# Tuning a minibinder against an archaeal retropepsin-like protein

The starting design is an 85-residue minibinder that lays its strands and a loop across a helix and neighboring strands of its target, a retropepsin-like domain-containing protein from Archaea. Nothing here is measured: all structures and outcomes are computed predictions.

Target sequence: MALSYKFKRFRLEDGTYTKRPIIDIILKNDDKSLEFGAILDSGSDITTIPKAVADYLELKTEDKEVEMVGYKGKGKVKQSRITIIFKSKVQRQDEILSRVPVAIMQDPEEQDIIIGTSGVFEHFKIVFNDTKNIILTRLINF

Starting binder: MKRKKKYSVHPVPTPTNAVIVVAKDEDGDVSNRIVPYDPNPPQLKRVIIRGNDWEEEVALVFEPGVVDLYIYFDDGTVIKKRVEL

A model of the two together, with the target as the first chain:
């Protein structure tokens, strides 16, 4: 079964707009969950989430901060794992990935949820249909 | 007058020094804004969203815009944050 998402209009800090591959997901840990828009980014090795999101979900973290270089430069992170639910907007089954490695951004001003490759892209065939939609098809075999 | 798209907007408190402001439209599209605040305030009491002519703990709005987030603490401190939805 395939999930389909449209590129969404995103307002930049200078007031101009761009289109980004923002998909609708649920982030979950135990009984805590919340729905988010997340950037799907083949150029990021690891999924990143803001500290406030990790705090809300009560993620268990390693205490050691590490430096990470990523999409917006570098910053301190703490490592964890999370469940990601890729929502279907039609009468199709959601796709669930468990124990996805994540980096929790320690800068309290960080806003973005970025879906990276590790623990995610190996589970999907991903098709970008020009700048209009994104198709995710769950792969059965590793 | 044109029919405007409805958005639900609500603050989601966290156990630490931030509020997640969640906006969801009629099509199910979600956007989020994280609003950090001073790590020294006492325990959070409540959060109110204020628009031009309204003030609510959870609001239904008809178009994206700017709202004021009022964060109340047990010691009477109030922090105002402007949030673009």
């Amino acid at each position: 079964m395939a999930l389909s998402y449209k590129f969404k209009r995103f307002r930049l800090e200078d007031g101009t707009y761009t289109k980004r591959p923002i998909i609708d997901i649920i982030l979950k840990n135990d009984d805590k969950s919340l729905e988010f828009g997340a950037i799907l980014d083949s150029g990021s090795d690891i999924t990143t989430i803001p500290k406030a999101v990790a705090d809300y979900l009560e993620l268990k973290t390693e205490d050691k901060e590490v430096e990470m270089v990523g999409y917006k430069g570098k910053g301190k992170v703490k490592q964890s794992r999370i469940t990601i639910i890729f929502k279907s907007k039609v009468q199709r089954q959601d796709e669930i990935l468990s124990r996805v490695p994540v980096a929790i951004m320690q800068d309290p001003e960080e806003q973005d949820i970025i879906i990276g490759t590790s623990g995610v892209f190996e589970h999907f065939k991903i098709v970008f249909n020009d700048t209009k939609n994104i198709i995710l098809t769950r792969l059965i075999n590793f | 007058m044109k029919r405007k798209k409805k958005y639900s907007v609500h603050p989601v408190p966290t156990p630490t020094n931030a509020v997640i402001v969640v906006a969801k439209d009629e099509d199910g599209d979600v956007s989020n804004r994280i609003v950090p605040y001073d790590p020294n305030p006492p325990q959070l009491k409540r959060v109110i969203i204020r628009g031009n002519d309204w003030e609510e703990e959870v609001a239904l709005v008809f178009e994206p815009g700017v709202v004021d987030l009022y964060i109340y603490f047990d010691d009477g401190t109030v922090i105002k944050k402007r949030v673009e939805l």

Binder residues V12, I20, V22 and I34 cover a largely hydrophobic patch formed by target L34, P50, A52, V53 and Y56. Binder V30 and N32 lie against target F36, while binder K24, D29 and E84 form salt bridges. Each round mutates the current lead, meaning the best binder so far.

## Round 1

What happens with I20F and R33L? Binder I20 rests against target L34, A52 and V53, while R33 only grazes target Q111.

The pair is predicted to be strongly deleterious, and no reliable binding pose emerges. Phenylalanine may be too bulky for the space beside the target helix, though its effect cannot be separated from that of R33L.

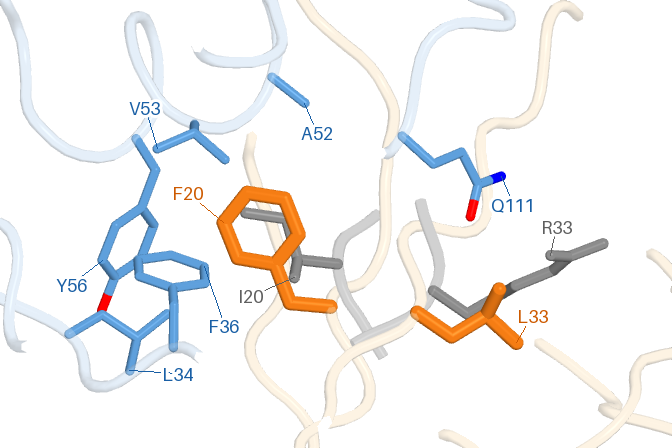
I20F and R33L near target L34, A52, V53 and Q111, with old side chains gray, new ones orange and target residues blue. These views use one predicted model apiece and draw its polar contacts as dashes; the text counts only contacts that most of the models share.

## Round 2

How do V12L, P15Q and E84S fare? Binder V12 touches target Y56, P15 leans on target D55, and E84 forms a salt bridge with target R11.

They are predicted to destabilize the complex. The binder's placement becomes uncertain, but replacing the rigid proline may loosen the loop that meets the target helix.

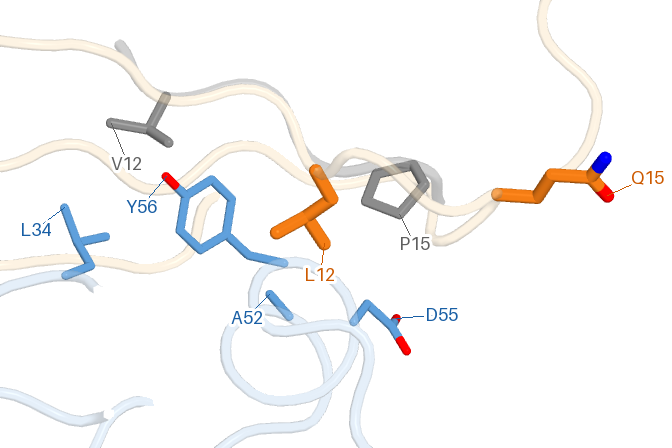
V12L and P15Q beside target L34, A52, D55 and Y56.

## Round 3

What do V12N and D29N do? Binder V12 contacts target Y56, and D29 pairs with target K8 and K89 despite lying near the target's acidic D24.

The predicted effect is severely deleterious, with no dependable pose. Giving up a nonpolar contact and a well-paired charge together is a plausible cause.

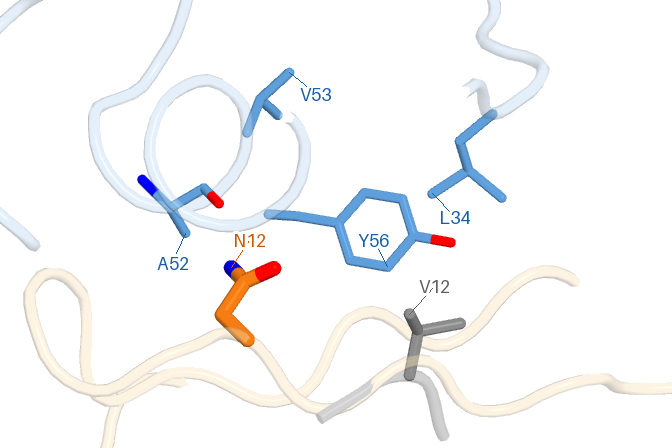
V12N among target L34, A52, V53 and Y56.

## Round 4

What follows from V12F and E84D? Binder V12, on the first strand, meets target Y56, and E84, near the chain's end, packs and pairs with target R11.

These mutations are predicted to stabilize the complex, and both enter the current lead. F12 reaches target L34 as well as Y56, binder T14 gains contact with that same tyrosine, and D84 keeps the salt bridge. The aromatic ring probably covers the hydrophobic patch more fully, although neither mutation is tested alone.

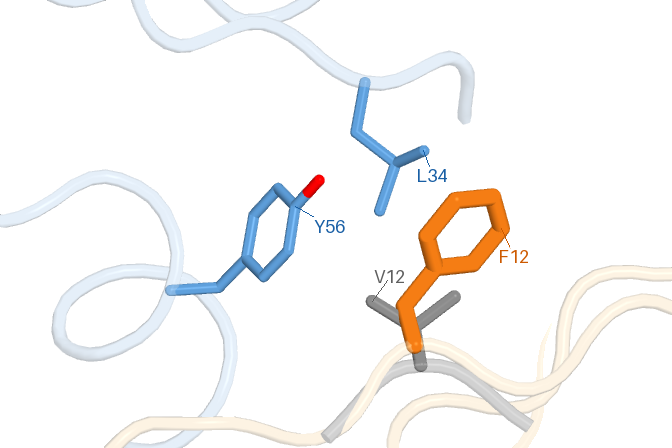
V12F with target L34 and Y56.

## Round 5

How does the complex respond to N32L and K45R? Binder N32, on the third strand, touches target F36 and hydrogen-bonds to the backbone of target G37. Binder K45 has no lasting contact.

A large destabilization is predicted, and the binder cannot be placed reliably. Leucine's side chain cannot form hydrogen bonds, so the link to the target backbone is the likely casualty.

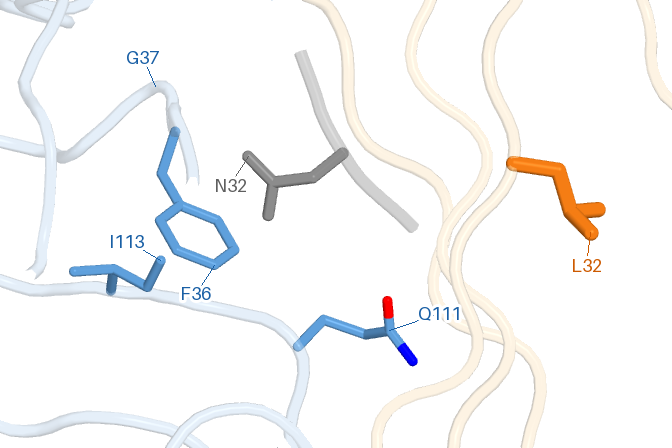
N32L near target F36, G37, Q111 and I113.

## Round 6

What about F12K, N32I and P36R? Binder F12 covers target L34 and Y56, N32 engages target F36 and G37, and P36 sits against target P108.

This set is predicted to be highly deleterious and leaves the pose unresolved. Lysine would bring charge to a hydrophobic patch, and isoleucine lacks the hydrogen-bonding amide, so several causes are possible.

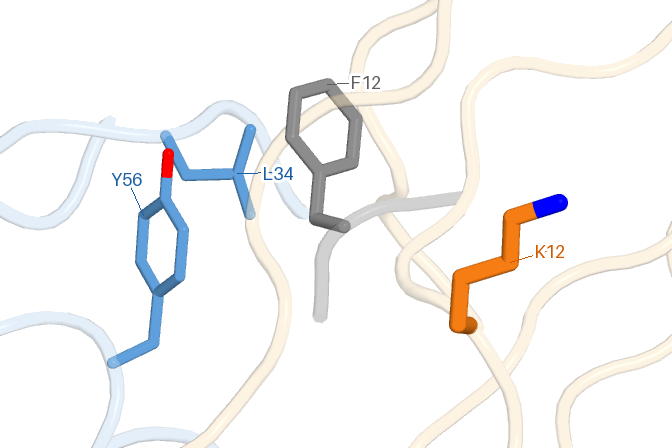
F12K beside target L34 and Y56.

## Round 7

Where do G28T and I34Y take the design? Binder G28 brushes target D24. Binder I34 nestles against target P50, A52 and Q111, and its backbone hydrogen-bonds to that glutamine.

The complex is predicted to be greatly destabilized, with no trustworthy arrangement. Tyrosine may not fit where isoleucine does, or threonine may restrict a backbone shape that glycine allows.

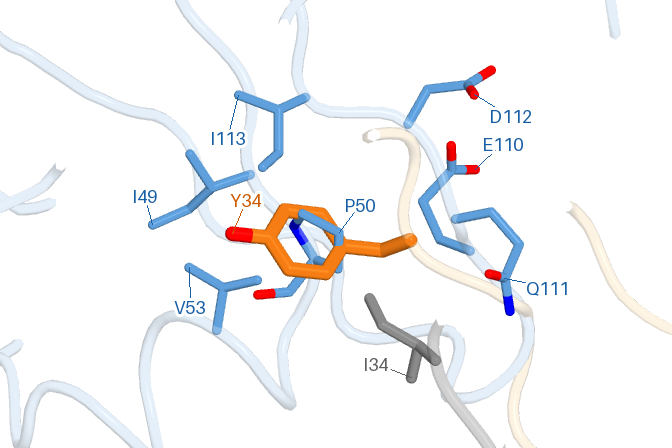
I34Y among target P50, V53, Q111 and I113.

## Round 8

What is the effect of F12H and D84Q? Binder F12 lies on target L34 and Y56, while D84 pairs with target R11.

Together they are predicted to be strongly deleterious, and no clear pose remains. Histidine keeps a ring but is much more polar, which suggests that hydrophobic character matters here. The charge at position 84 also disappears, so the cause is not isolated.

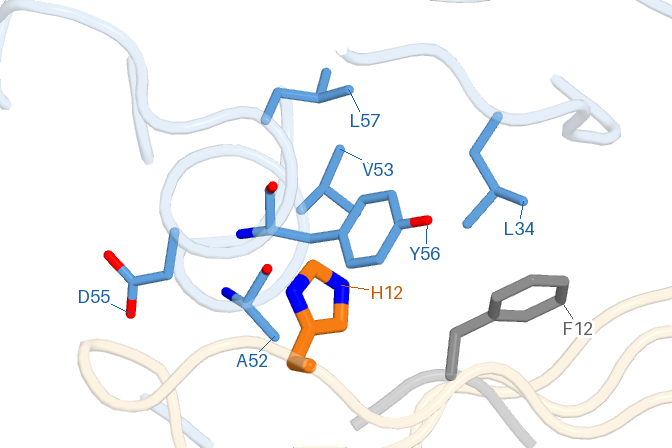
F12H near target L34, V53, Y56 and L57.

## Round 9

How do V30I and N32D play out? Binder V30 touches target E35 and F36, and its backbone hydrogen-bonds to target D24. Binder N32 bonds to the backbone of target G37.

They are predicted to destabilize the complex severely, leaving its geometry uncertain. Aspartate resembles asparagine in shape but lacks its hydrogen-bond donor, which the target backbone may need. The larger isoleucine could add crowding.

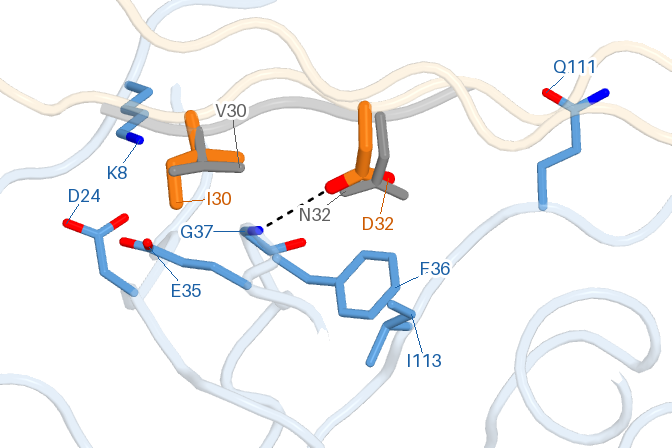
V30I and N32D with target D24, E35, F36 and G37.

## Round 10

What comes of N32Q, L44T and D84K? Binder N32 meets target F36 and G37, L44 has no persistent contact, and D84 forms a salt bridge with target R11.

The combination is predicted to be strongly beneficial, and all three mutations join the current lead. Q32 preserves the packing and the hydrogen bond, while neither T44 nor K84 holds on to the target. Elsewhere, binder D29 regains its salt bridge with target K8, binder P36 meets target E109, and binder R50 meets target F10.

The salt bridge at position 84 thus appears dispensable. The longer amide may let the binder settle more favorably, but the credit belongs to the whole set.

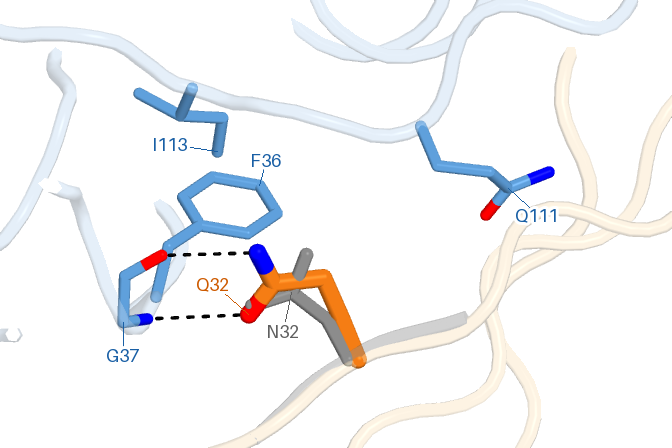
N32Q beside target F36, G37, Q111 and I113.

## Round 11

What do F12N, I20A and D29E bring? Binder F12 contacts target L34 and Y56, I20 now touches target A52, V53 and Y56, and D29 bridges target K8 and K89.

A strongly deleterious effect is predicted, without a credible pose. Glutamate retains the charge, so the simplest inference is that stripping two large nonpolar side chains leaves the hydrophobic patch poorly covered.

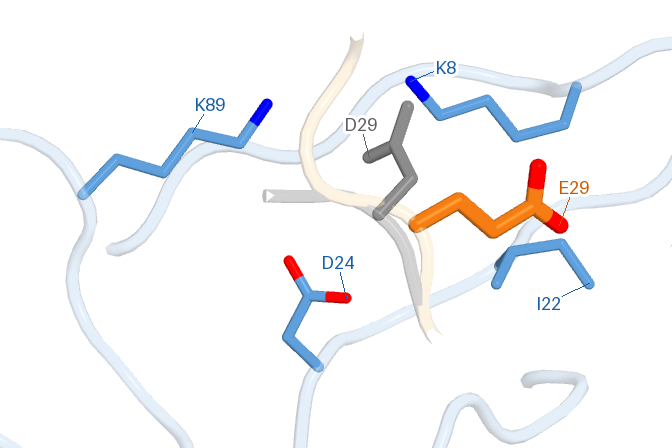
D29E near target K8, I22, D24 and K89.

## Round 12

How does the binder take T14S, D29Y and Q32R? Its T14 touches target A52 and Y56, D29 pairs with target K8 and K89, and Q32 engages target F36 and G37.

The mutations are predicted to destabilize the complex greatly, and its arrangement is unclear. Removing an acid and adding arginine may be unfavorable near the target lysines, while serine offers the helix less packing surface.

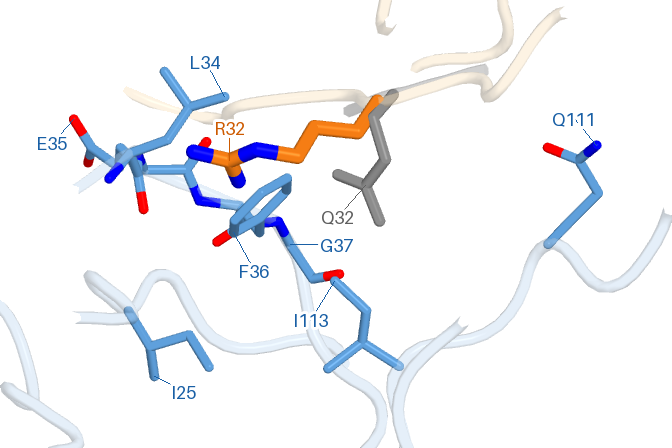
Q32R among target E35, F36, G37 and Q111.

## Round 13

What results from G28A and R50Y? Binder G28 skims target D24, E35 and K89, and R50, on the fourth strand, rests on target F10.

This pair is predicted to be highly deleterious. With no reliable pose, the contacts cannot explain the loss or show which mutation is responsible.

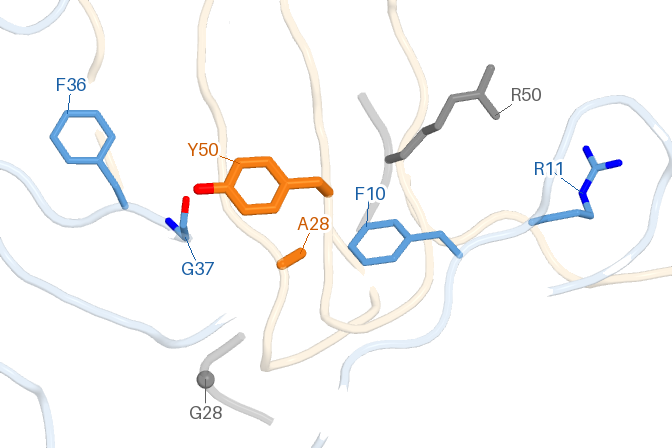
R50Y and G28A with target F10, R11, F36 and G37.

## Round 14

What happens when D53N and E55M remove two charges? Binder D53 holds target R9 through packing, a salt bridge and a hydrogen bond between backbones. Binder E55 pairs with target R11.

The change is predicted to be about neutral, so the current lead stays. Both salt bridges vanish and M55 hardly reaches target R11, but N53 retains the packing and backbone bond. Those retained contacts may matter more than the charges, since water competes well for surface salt bridges.

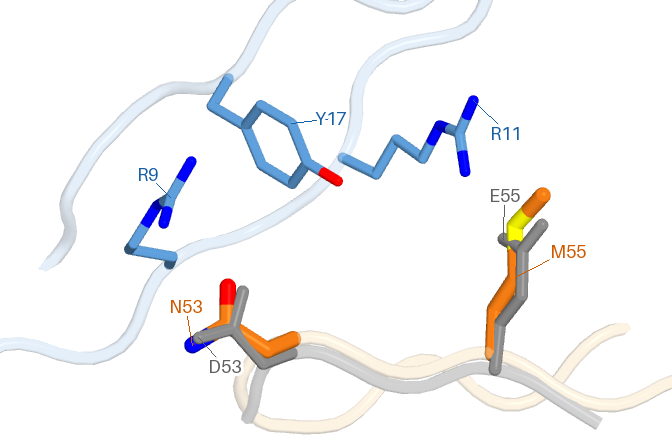
D53N and E55M beside target R9, R11 and Y17.

## Round 15

How do G28N and E55D compare with the current lead? Binder G28 lightly touches target D24, E35 and K89, while E55 forms a salt bridge with target R11.

Their predicted effect is essentially neutral, and neither is kept. Binder D55 maintains the bridge, and N28 only grazes target D24 and K89. Asparagine adopts glycine-like backbone shapes more readily than alanine or threonine, which might explain the contrast with rounds 7 and 13.

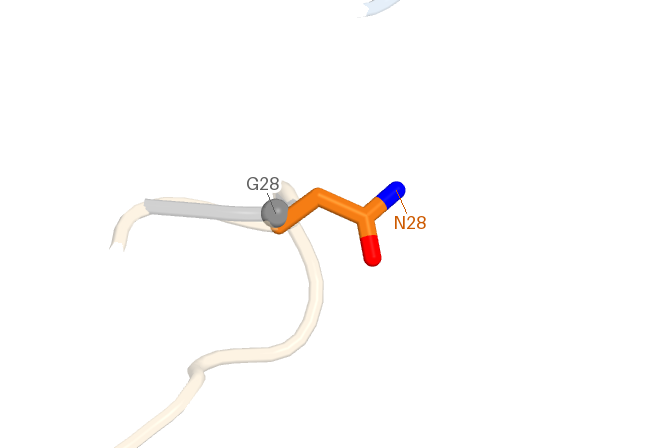
G28N on the binder, with no target residue near enough to draw.

## Round 16

What do P13F, K24R and D29Y change? Binder P13 brushes target Y56, K24 pairs with target E35, and D29 bridges target K8 and K89.

The trio is predicted to be deleterious. F13 and R24 behave like their predecessors, but Y29 trades its salt bridges for packing against target K6 and K8. Binder V22 loses target L34, P36 loses target E109, and V30 loses its backbone bond to target D24. The small acid at position 29 may help keep the third strand seated.

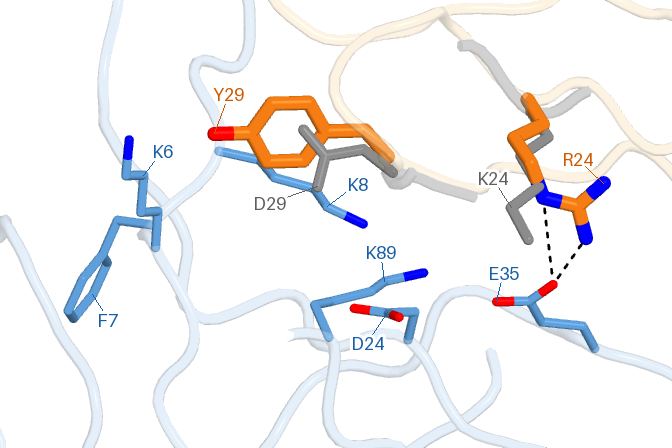
D29Y and K24R near target K6, K8, E35 and K89.

## Round 17

What about T16H, D29W and R33N? Binder T16 hydrogen-bonds to target D55, D29 pairs with target K8 and K89, and R33 scarcely meets target Q111.

Here the prediction is a destabilized complex. W29 spreads over target K8, F10, I22, F36 and G37 but forms no salt bridges. H16 packs without the hydrogen bond, and N33 stays marginal. Binder V30 loses its hold on target D24 and E35, and V22 leaves target L34. The bulky ring seems to gain contacts at its neighbors' expense.

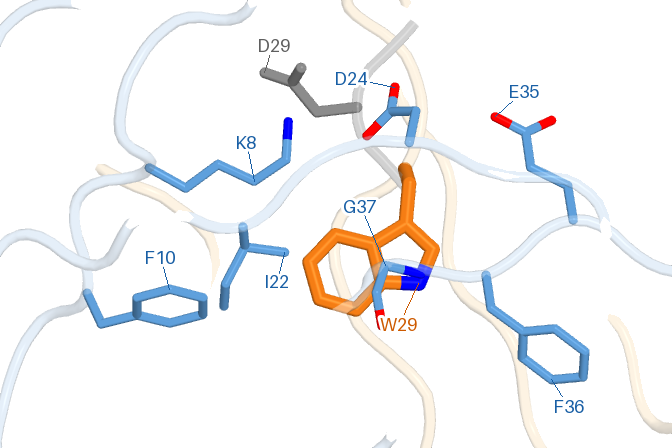
D29W among target K8, F10, I22, F36 and G37.

## Round 18

How do K2W, P13E and R50Y turn out? Binder K2 has no regular target partner, P13 grazes target Y56, and R50 lies against target F10.

They are predicted to destabilize the complex. Y50 contacts target F10, R11 and Y17 and bonds to the arginine's backbone. Binder I48 also reaches target R11, and the backbones of binder G51 and N52 bond to target R9. However, binder D53 loses its backbone bond and salt bridge to target R9, and V22 leaves target L34. The rearrangement may cost more than the new contacts return.

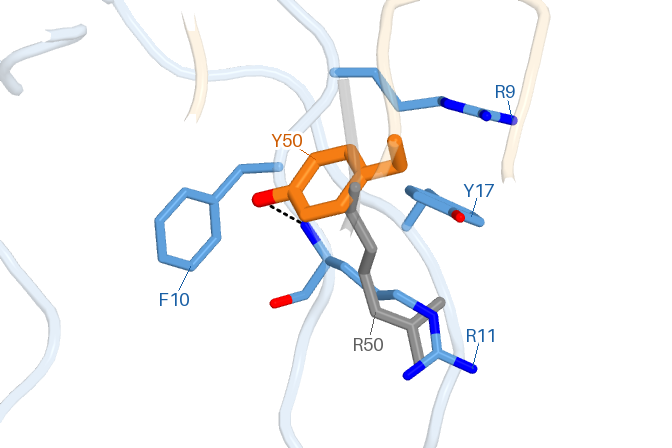
R50Y beside target R9, F10, R11 and Y17.

## Round 19

What follows from P13F, T16H and D53I? Binder P13 skims target Y56, T16 hydrogen-bonds to target D55, and D53 grips target R9 by backbone and side chain.

A deleterious effect is predicted. F13 remains peripheral, H16 keeps the hydrogen bond, and binder T14 gains target D55, but I53 almost loses touch with target R9. Binder V22, P36 and R50 part from target L34, E109 and F10, respectively. Comparison with round 14 suggests that losing the backbone bond and packing at position 53 matters more than losing its charge.

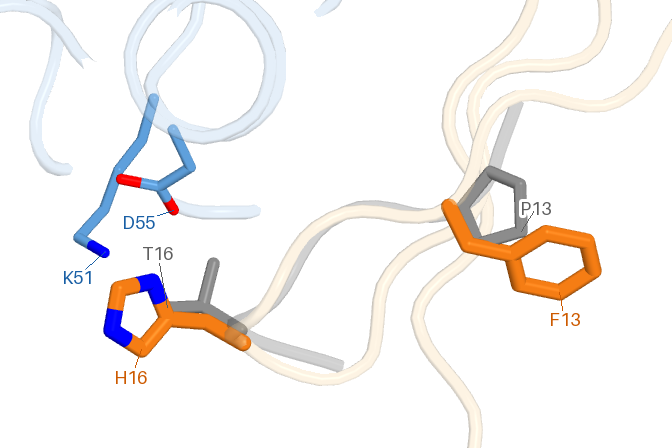
T16H and P13F with target K51 and D55.

## What this target wants

The best design overall comes from round 10. It carries V12F, N32Q, L44T and E84K relative to the start and is predicted to form a far more stable complex, with a confidently modelled interface.

Final binder: MKRKKKYSVHPFPTPTNAVIVVAKDEDGDVSQRIVPYDPNPPQTKRVIIRGNDWEEEVALVFEPGVVDLYIYFDDGTVIKKRVKL

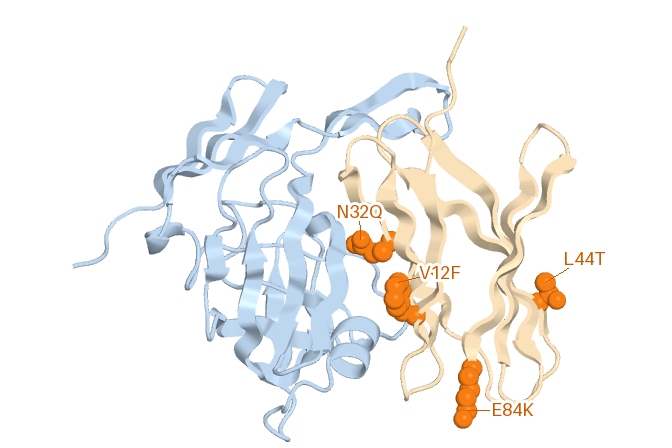
The whole final complex, with the target pale blue, the binder pale orange and side chains that differ from the start as orange spheres.

The predictions favor nonpolar cover for target L34 and the adjacent helix: phenylalanine at binder position 12, isoleucines at 20 and 34, and valine at 22. Along target F36 and G37, they favor binder V30 and a neutral amide at 32, glutamine in the best design. Aspartate at 29 suits target K8 and K89, while aspartate or asparagine at 53 preserves the backbone pairing with target R9. Individual salt bridges to target R11 appear optional.

Because mutations always come in groups, the warnings are inferences. The predictions disfavor polar residues at binder position 12, aromatic bulk at 20, 29, 34 or 50, alanine at 20, nonpolar or charged residues at 32, and alanine or threonine at 28. Extra packing appears worthwhile only when the surrounding hydrophobic contacts and backbone hydrogen bonds survive.